Scientist: What is the target here? I have it as a bacterial protein, the Type I restriction enzyme HindI endonuclease subunit-like C-terminal domain-containing protein, possibly just one domain of it.
Target sequence: MRENLSEEELVIFDILTRPAPALSADERAEVKKVARDLLSRLKTLLVLNWRQKSAARSSLKLAIEDTLDSGLPRAYTPELYGQKCSAIFEHEYESYPEGDAGVYAGAG
Starting nanobody, numbered straight along the chain: EVQLVESGGGLVQTGGSLRLSCTASGSLSSIGDLGWYRQVPGTQYELVAGIISSGRTAYEDSVKGRFTISRDNAKNTLYLQMNSLKPEDTGMYYCAGYDRETRRNSWGQGTQVTVSS

A model of the two together, with the target as the first chain:
Amino acid sequence: MRENLSEEELVIFDILTRPAPALSADERAEVKKVARDLLSRLKTLLVLNWRQKSAARSSLKLAIEDTLDSGLPRAYTPELYGQKCSAIFEHEYESYPEGDAGVYAGAG
Amino acid sequence: EVQLVESGGGLVQTGGSLRLSCTASGSLSSIGDLGWYRQVPGTQYELVAGIISSGRTAYEDSVKGRFTISRDNAKNTLYLQMNSLKPEDTGMYYCAGYDRETRRNSWGQGTQVTVSS
């Protein structure tokens, strides 16, 4: 496992931690893992024209909710979870307007 | 690495039903997010239905109420039940999912669905 975050992962990590609750070093490491896992998972859902496709948008929102709910430390309150879910979705919406070409690797 | 194989496509009349199956060579639990995609020749792939690891589902507006995605982890199989089929549902249907080991989508070879008027 890589110890350093890529630039794209760092943006997600910054969203998750600006602001953050008080976090221990172990909890901060958990948030780094969430940023990595989230980016790789979300990129598989960014199909062409995903912003205009209800299945793709909904799948992305569900995946964000699932990843943050299962991975973030308990110090994140339900309200902060909601704010982070919205912020992550808006970041993906602005950063991948046409999707990610890697989604289709291996398609027939 | 997990391989996905689709089956259940065929020729059906408008208003008919088909059930597509997608069987995984390994454990389906190693693939978190799964979906059914379709492509009409000359167009781009469209995600028509998705199911994430928690079991929550999402559908394209054009298939809501007609299609149902489900997974059976014990059988390593993903399903798409397609009811009230229309000619615009014609296309090659692929299952695909996020393989956590490779951190990429794995895609099946596809199964043809043809809906005649």
């Amino acid at each position: 496992m890589r110890e350093n975050l890529s630039e794209e992962e760092l943006v997600i990590f910054d969203i998750l931690t600006r602001p953050a609750p008080a976090l221990s070093a172990d909890e901060r490491a958990e948030v780094k893992k969430v940023a990595r896992d989230l980016l790789s998972r979300l990129k598989t859902l960014l199909v062409l024209n995903w912003r205009q496709k209800s299945a793709a948008r909904s799948s992305l929102k569900l995946a964000i909710e699932d990843t943050l709910d299962s991975g973030l430390p308990r110090a994140y309150t339900p309200e902060l979870y909601g704010q982070k879910c919205s912020a992550i979705f808006e970041h993906e919406y602005e950063s991948y307007p046409e999707g990610d070409a890697g989604v289709y690797a291996g398609a027939g | 690495e997990v391989q996905l194989v689709e089956s259940g496509g065929g020729l059906v009349q408008t208003g008919g039903s088909l059930r597509l199956s997608c069987t995984a060579s390994g454990s389906l639990s190693s693939i978190g997010d799964l979906g059914w995609y379709r492509q009409v020749p000359g167009t781009q792939y469209e995600l028509v239905a998705g199911i994430i690891s928690s079991g929550r589902t999402a559908y394209e507006d054009s298939v809501k109420g007609r299609f149902t995605i489900s997974r059976d982890n014990a059988k390593n199989t993903l399903y798409l039940q397609m009811n009230s089929l229309k000619p615009e549902d014609t296309g090659m249907y692929y299952c695909a999912g996020y393989d956590r080991e490779t951190r990429r989508n794995s895609w099946g070879q596809g199964t043809q669905v043809t809906v005649s008027s």

Colleague: That's the one. The site is mostly helical. One stretch offers Arg36, Asp37, Ser40, Arg41, Thr44 and Leu45; another runs from Ser54 to Asp66, with small residues, Leu62 and the acids Glu65 and Asp66. Loop residues, including Leu48, Lys53 and Tyr104, complete it. So it mixes charge, small polar groups and greasy patches. Everything we say about structure or binding is computed; none of it has been measured.

Scientist: The first mutant pairs Ser53 to Ala, in CDR2, with Asn105 to Glu, in CDR3. Does it likely gain or lose affinity?

Colleague: In the parent sequence, Ser53 hydrogen-bonds to target Asp66 and Asn105 packs against target Thr44. The mutant is predicted to lose affinity. Neither new side chain keeps a steady target contact. Alanine has no hydroxyl to replace serine's, which may contribute, but the two replacements can't be separated.

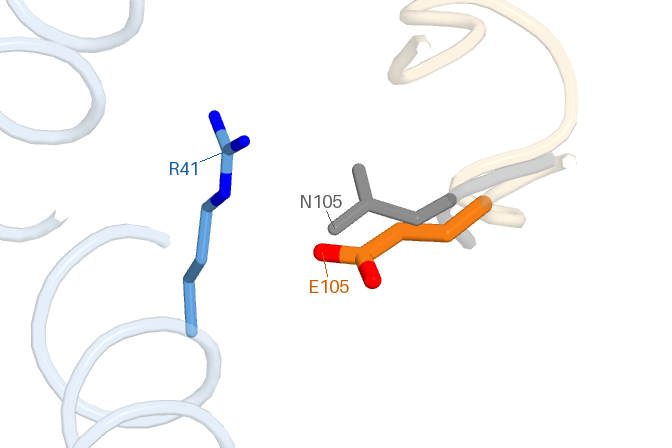
Asn105 to Glu near target Arg41, with the old binder laid onto the new pose; the old side chain is gray, the new one orange and the target blue. Only one of the repeated predictions is pictured each time, with dashes for its possible hydrogen bonds; the text follows the consensus of the predictions, so the two can differ.

Scientist: Next, Asn105 to Met alone, where asparagine rests on target Thr44. Is it a stronger or weaker partner?

Colleague: Much weaker, by prediction. The modelling finds no placement it can trust, so there are no new contacts to read. Methionine gives up asparagine's polarity, but whether that is the cause stays open.

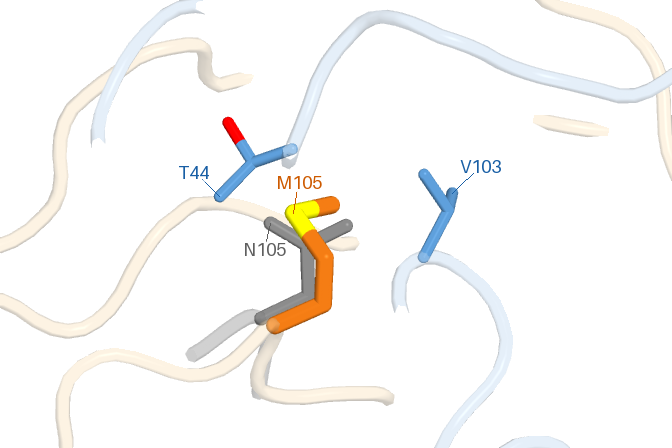
Asn105 to Met, laid onto the earlier design's pose, with target Thr44 and Val103.

Scientist: Now CDR1: Asp33 to Tyr. Asp33 packs against target Arg41 and forms a salt bridge with it. Is this mutant the stronger binder?

Colleague: No, it is predicted to be far weaker. Again no dependable pose emerges. Tyrosine is bulky and carries no negative charge, so losing the partner for Arg41 is a plausible reason.

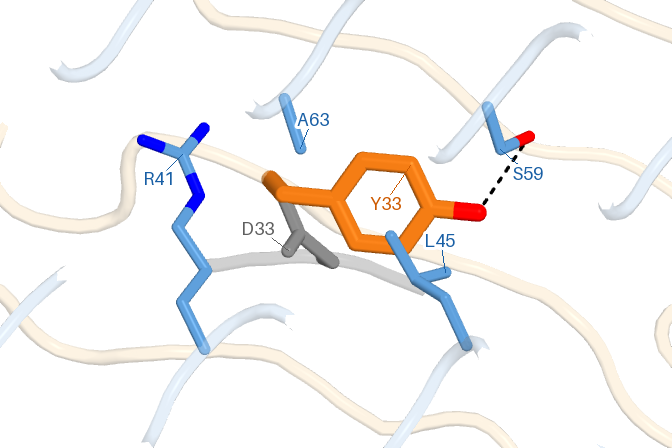
Asp33 to Tyr, with target Arg41, Leu45, Ser59 and Ala63.

Scientist: And Asp33 to Gln, which is smaller than tyrosine and still polar? Rank it against the parent sequence.

Colleague: The parent sequence is expected to bind more strongly. Gln33 packs on target Leu45 instead, while the backbone of neighbouring Gly32 picks up a hydrogen bond to Arg41. Glutamine is neutral, so it can't restore the salt bridge, and that probably costs it.

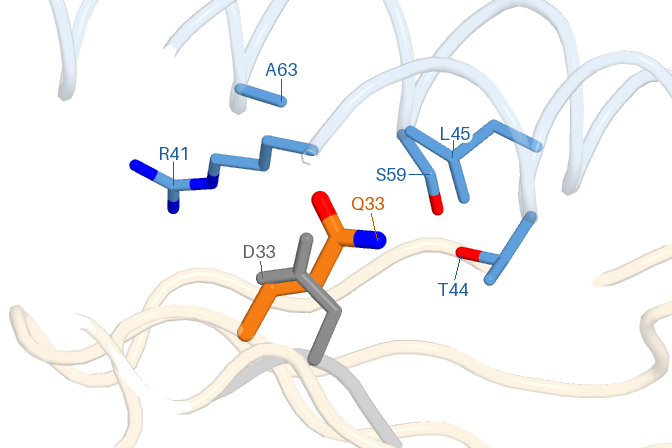
Asp33 to Gln, with target Arg41, Thr44, Leu45, Ser59 and Ala63.

Scientist: A double mutant: Gly32 to Leu in CDR1 and Tyr98 to Asn in CDR3. Gly32 has no steady contact; Tyr98 packs on target Ser40 and Arg41. Gain or loss?

Colleague: A gain, according to the predictions, so both replacements enter the parent sequence. Leu32 now packs on Arg41. Asn98 packs on Thr44, and its side chain hydrogen-bonds to Thr44 and to the backbone of Ser40. Asp33 also reaches Leu45, and Arg103 reaches Ser40. Added nonpolar surface and a compact polar group may both help, but nothing here divides the credit.

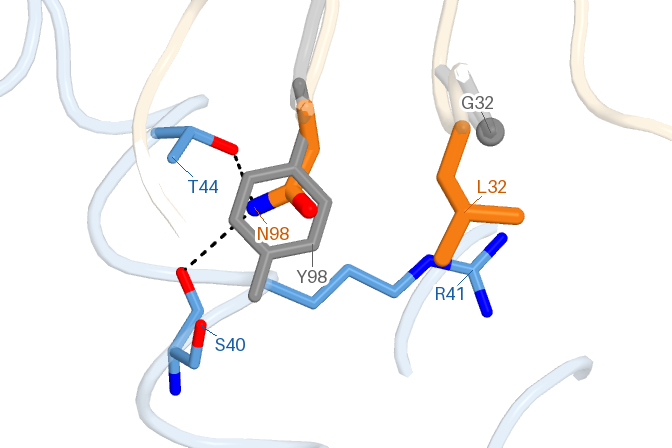
Tyr98 to Asn and Gly32 to Leu, with target Ser40, Arg41 and Thr44.

Scientist: From that new parent sequence, Asn98 to Trp. It puts those hydrogen bonds to Ser40 and Thr44 at stake. Stronger or weaker partner?

Colleague: Apparently neither; predicted affinity is about level, and Asn98 stays. Trp98 packs on target Asp37, Ser40 and Arg41 and hydrogen-bonds to Ser40. Its broad aromatic surface may make up for the lost polar contacts. Elsewhere, Glu46 loses its salt bridge with target Lys53.

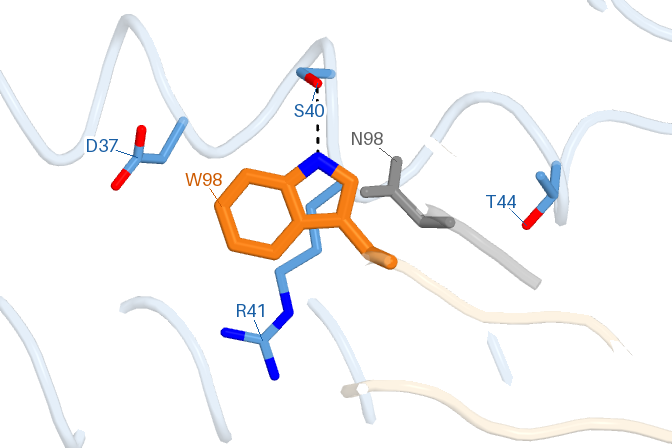
Asn98 to Trp, with target Asp37, Ser40, Arg41 and Thr44.

Scientist: In CDR2, Ile52 to Val. Isoleucine packs on target Leu62 and Asp66. Is the mutant a stronger binder?

Colleague: No, and not a weaker one: the two are predicted to be equivalent, so Ile52 stays. Val52 keeps Leu62 but loses Asp66, while Ser53 gains a hydrogen bond to that same Asp66. Both side chains are branched and nonpolar, differing by one carbon, which fits a small effect.

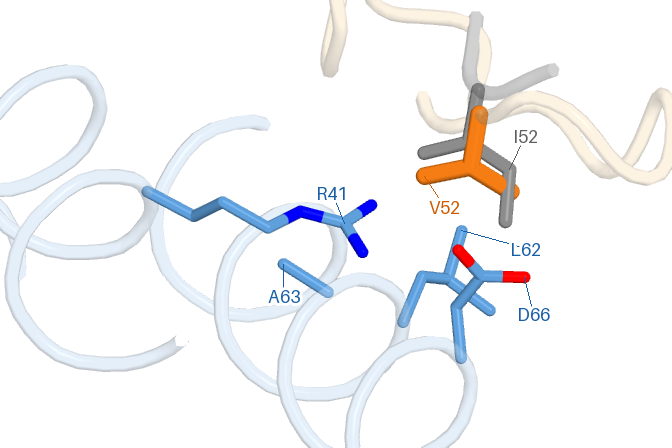
Ile52 to Val, with target Arg41, Leu62, Ala63 and Asp66.

Scientist: Asn105 to Met again, now beside Leu32 and Asn98. Here Asn105 packs on target Thr44, and its side chain hydrogen-bonds to the backbone of Thr44 and Val103. How do the two rank?

Colleague: The mutant is predicted to bind more strongly, so Met105 joins the parent sequence. It keeps the packing on Thr44 but gives up both hydrogen bonds. Glu60 gains one to Ser54, and Glu46 loses its salt bridge with Lys53. Methionine's nonpolar surface may suit Thr44's methyl group, yet the contacts don't explain why the same replacement fares so badly in the starting sequence. Its value seems to depend on context.

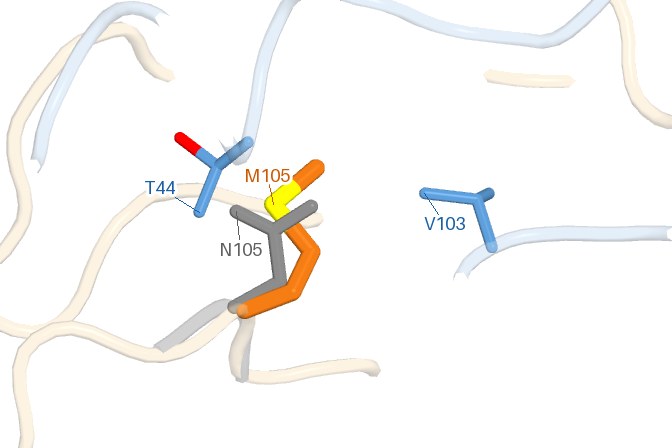
Asn105 to Met, with target Thr44 and Val103.

Scientist: Then Asp33 to Thr with Tyr59 to Trp. Asp33 holds its salt bridge with Arg41 and packs on Arg41 and Leu45; Tyr59, in CDR2, only grazes Ser54 and Ala55. Gain or loss?

Colleague: A large loss, by prediction. Thr33 packs on target Ala63, and its backbone hydrogen-bonds to Asp66. Trp59 makes only slight contact with Ser58. Asn98 also loses its hydrogen bond to Thr44. The missing charge at 33 is a likely factor, though the pairing leaves Trp59's share unknown.

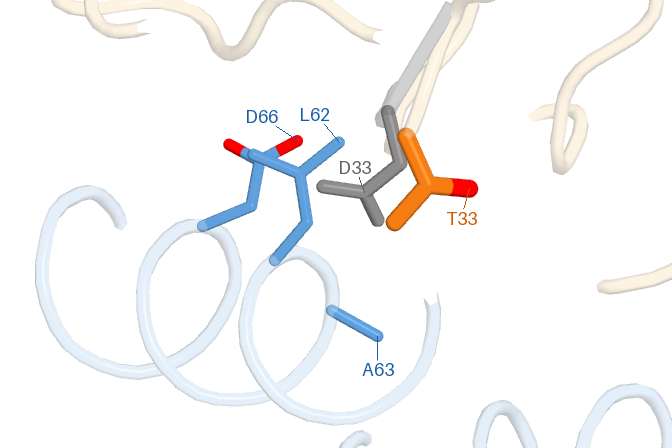
Asp33 to Thr, with the old binder laid onto the new pose and target Leu62, Ala63 and Asp66.

Scientist: What about keeping the charge, with Asp33 to Glu? The same contacts with Arg41 and Leu45 are in play. Stronger or weaker partner?

Colleague: Much weaker, the predictions say, even though Glu33 keeps the salt bridge and the packing and adds Ala63. The longer side chain brings its negative charge close to target Asp66, where repulsion is likely. Asn98 also loses its hydrogen bonds to Ser40 and Thr44.

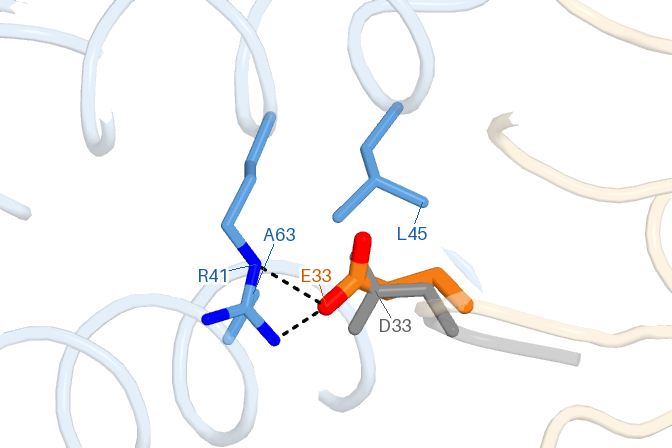
Asp33 to Glu, with target Arg41, Leu45 and Ala63.

Scientist: Thr57 to Leu, in CDR2. The threonine makes only marginal contact with target Leu62. Is this a stronger binder?

Colleague: No, it is predicted to be far weaker. The whole pose shifts and Leu57 finds no steady contact, though Ser53 gains a hydrogen bond to Asp66. Leucine's extra bulk might drive the shift, but the contacts alone don't account for so large a drop.

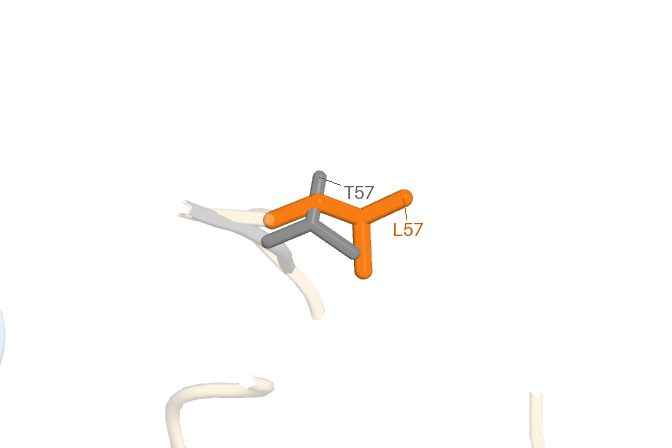
Thr57 to Leu, with the old binder laid onto the new pose and no target residue close enough to be drawn.

Scientist: Back to CDR3, with Met105 to Pro. Methionine packs on Thr44. Which ranks higher?

Colleague: The parent sequence, by prediction. Pro105 hardly meets Thr44, and Arg103 moves to pack on target Arg36, close to the like-charged Lys33. Proline is shorter and more rigid than methionine, which probably costs it that packing.

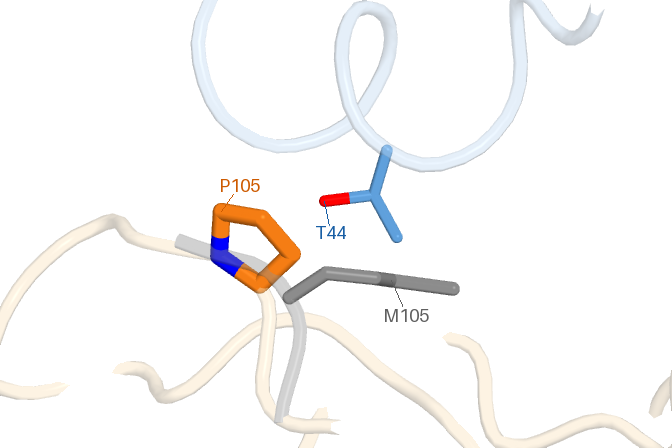
Met105 to Pro, with target Thr44.

Scientist: Tyr59 to Met on its own, then, where tyrosine lightly brushes Ser54 and Ala55. Gain or loss?

Colleague: Likely neither; predicted affinity roughly holds, and Tyr59 stays. Met59 has the same light contact. Ala58 gains packing on Ser59, while Tyr45 loses its packing on target Tyr104. A side chain that touches so little probably has little to lose.

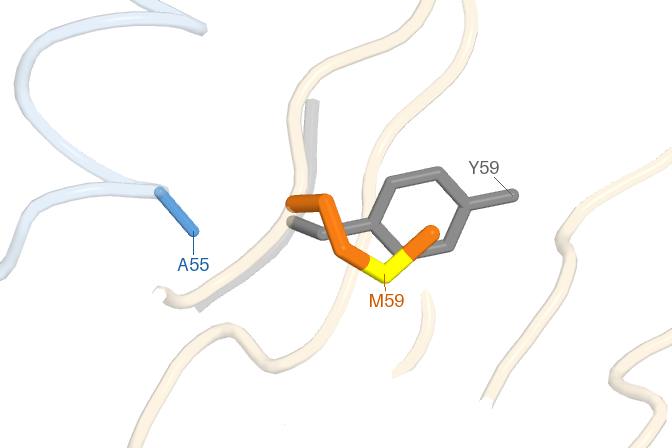
Tyr59 to Met, with target Ala55.

Scientist: Another pair: Asp33 to Trp and Tyr59 to Val. That puts the Arg41 salt bridge and the Leu45 packing at stake, plus Tyr59's faint contact. Stronger or weaker partner?

Colleague: Far weaker, as predicted, with no pose reliable enough to interpret. Tryptophan is large and uncharged, so it can't pair with Arg41; that may matter most, but the two replacements aren't tested apart.

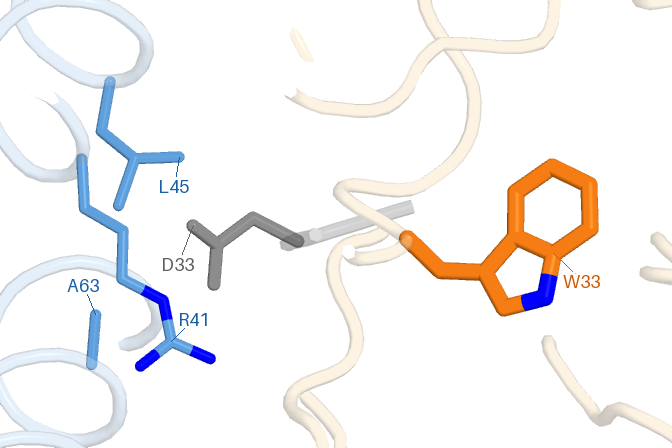
Asp33 to Trp, with target Arg41, Leu45 and Ala63.

Scientist: Tyr59 to Leu, with the same slight touch on Ser54 and Ala55. Is it a stronger binder?

Colleague: No, the two are predicted to be equivalent, and Tyr59 stays. Leu59 grazes the same two residues and nothing else changes noticeably, which again suggests this spot asks little of its side chain.

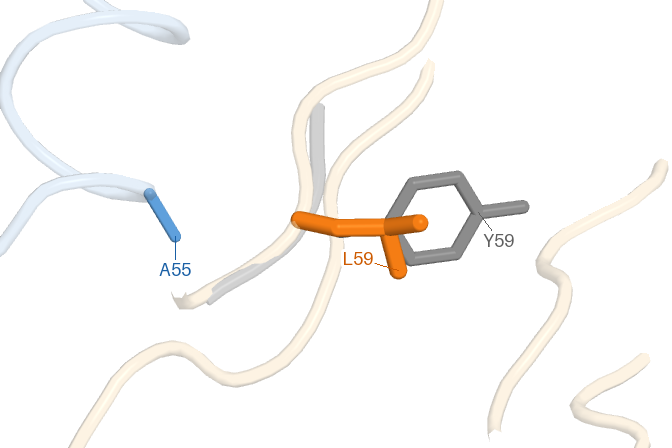
Tyr59 to Leu, with target Ala55.

Scientist: Asp33 to Met with Arg103 to Ser, in CDR3. Asp33 pairs with Arg41; Arg103 forms a salt bridge with target Asp37 and packs on Ser40. How does that rank?

Colleague: The parent sequence is predicted to bind far more strongly. No trustworthy pose appears for the mutant. Both replacements remove a charge that faces an opposite one, a likely reason, though their shares can't be split.

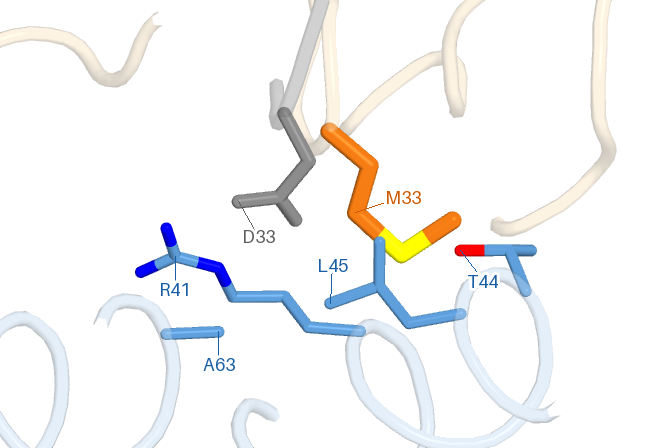
Asp33 to Met, laid onto the earlier design's pose, with target Arg41, Thr44, Leu45 and Ala63.

Scientist: So where does that leave the best design?

Colleague: It carries Gly32 to Leu, Tyr98 to Asn and Asn105 to Met, and is predicted to bind far more strongly than the start.
Best design: EVQLVESGGGLVQTGGSLRLSCTASGSLSSILDLGWYRQVPGTQYELVAGIISSGRTAYEDSVKGRFTISRDNAKNTLYLQMNSLKPEDTGMYYCAGNDRETRRMSWGQGTQVTVSS

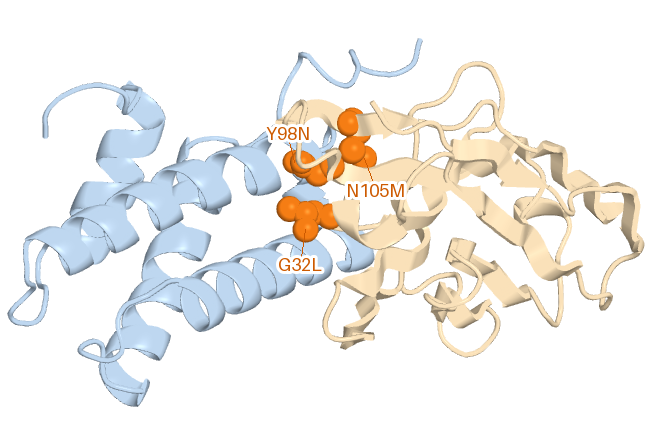
The whole final complex, with the target pale blue, the binder pale orange and the side chains that differ from the start as orange spheres.

Scientist: What does this target want from a binder?

Colleague: Above all, the predictions favor aspartate at 33, facing Arg41. Every substitute tried there does worse: neutral ones lack the charge, and glutamate brings it too near Asp66. Some came with partners, so their individual costs are uncertain.

Position 98 accepts a compact polar or a large aromatic side chain once Leu32 is present. Leu32 itself is known only through its joint gain with Asn98. At 105, a flexible nonpolar side chain over Thr44 is favored, but only in that improved setting; proline is best avoided.

Position 52 wants a branched nonpolar side chain against Leu62. Position 59 is tolerant of methionine and leucine, while leucine at 57 is one to avoid. Arg103 opposite Asp37 looks worth keeping, as do Arg56 opposite Glu65 and Glu60 beside Lys53, though the first is tested only alongside a change at 33 and the other two not at all.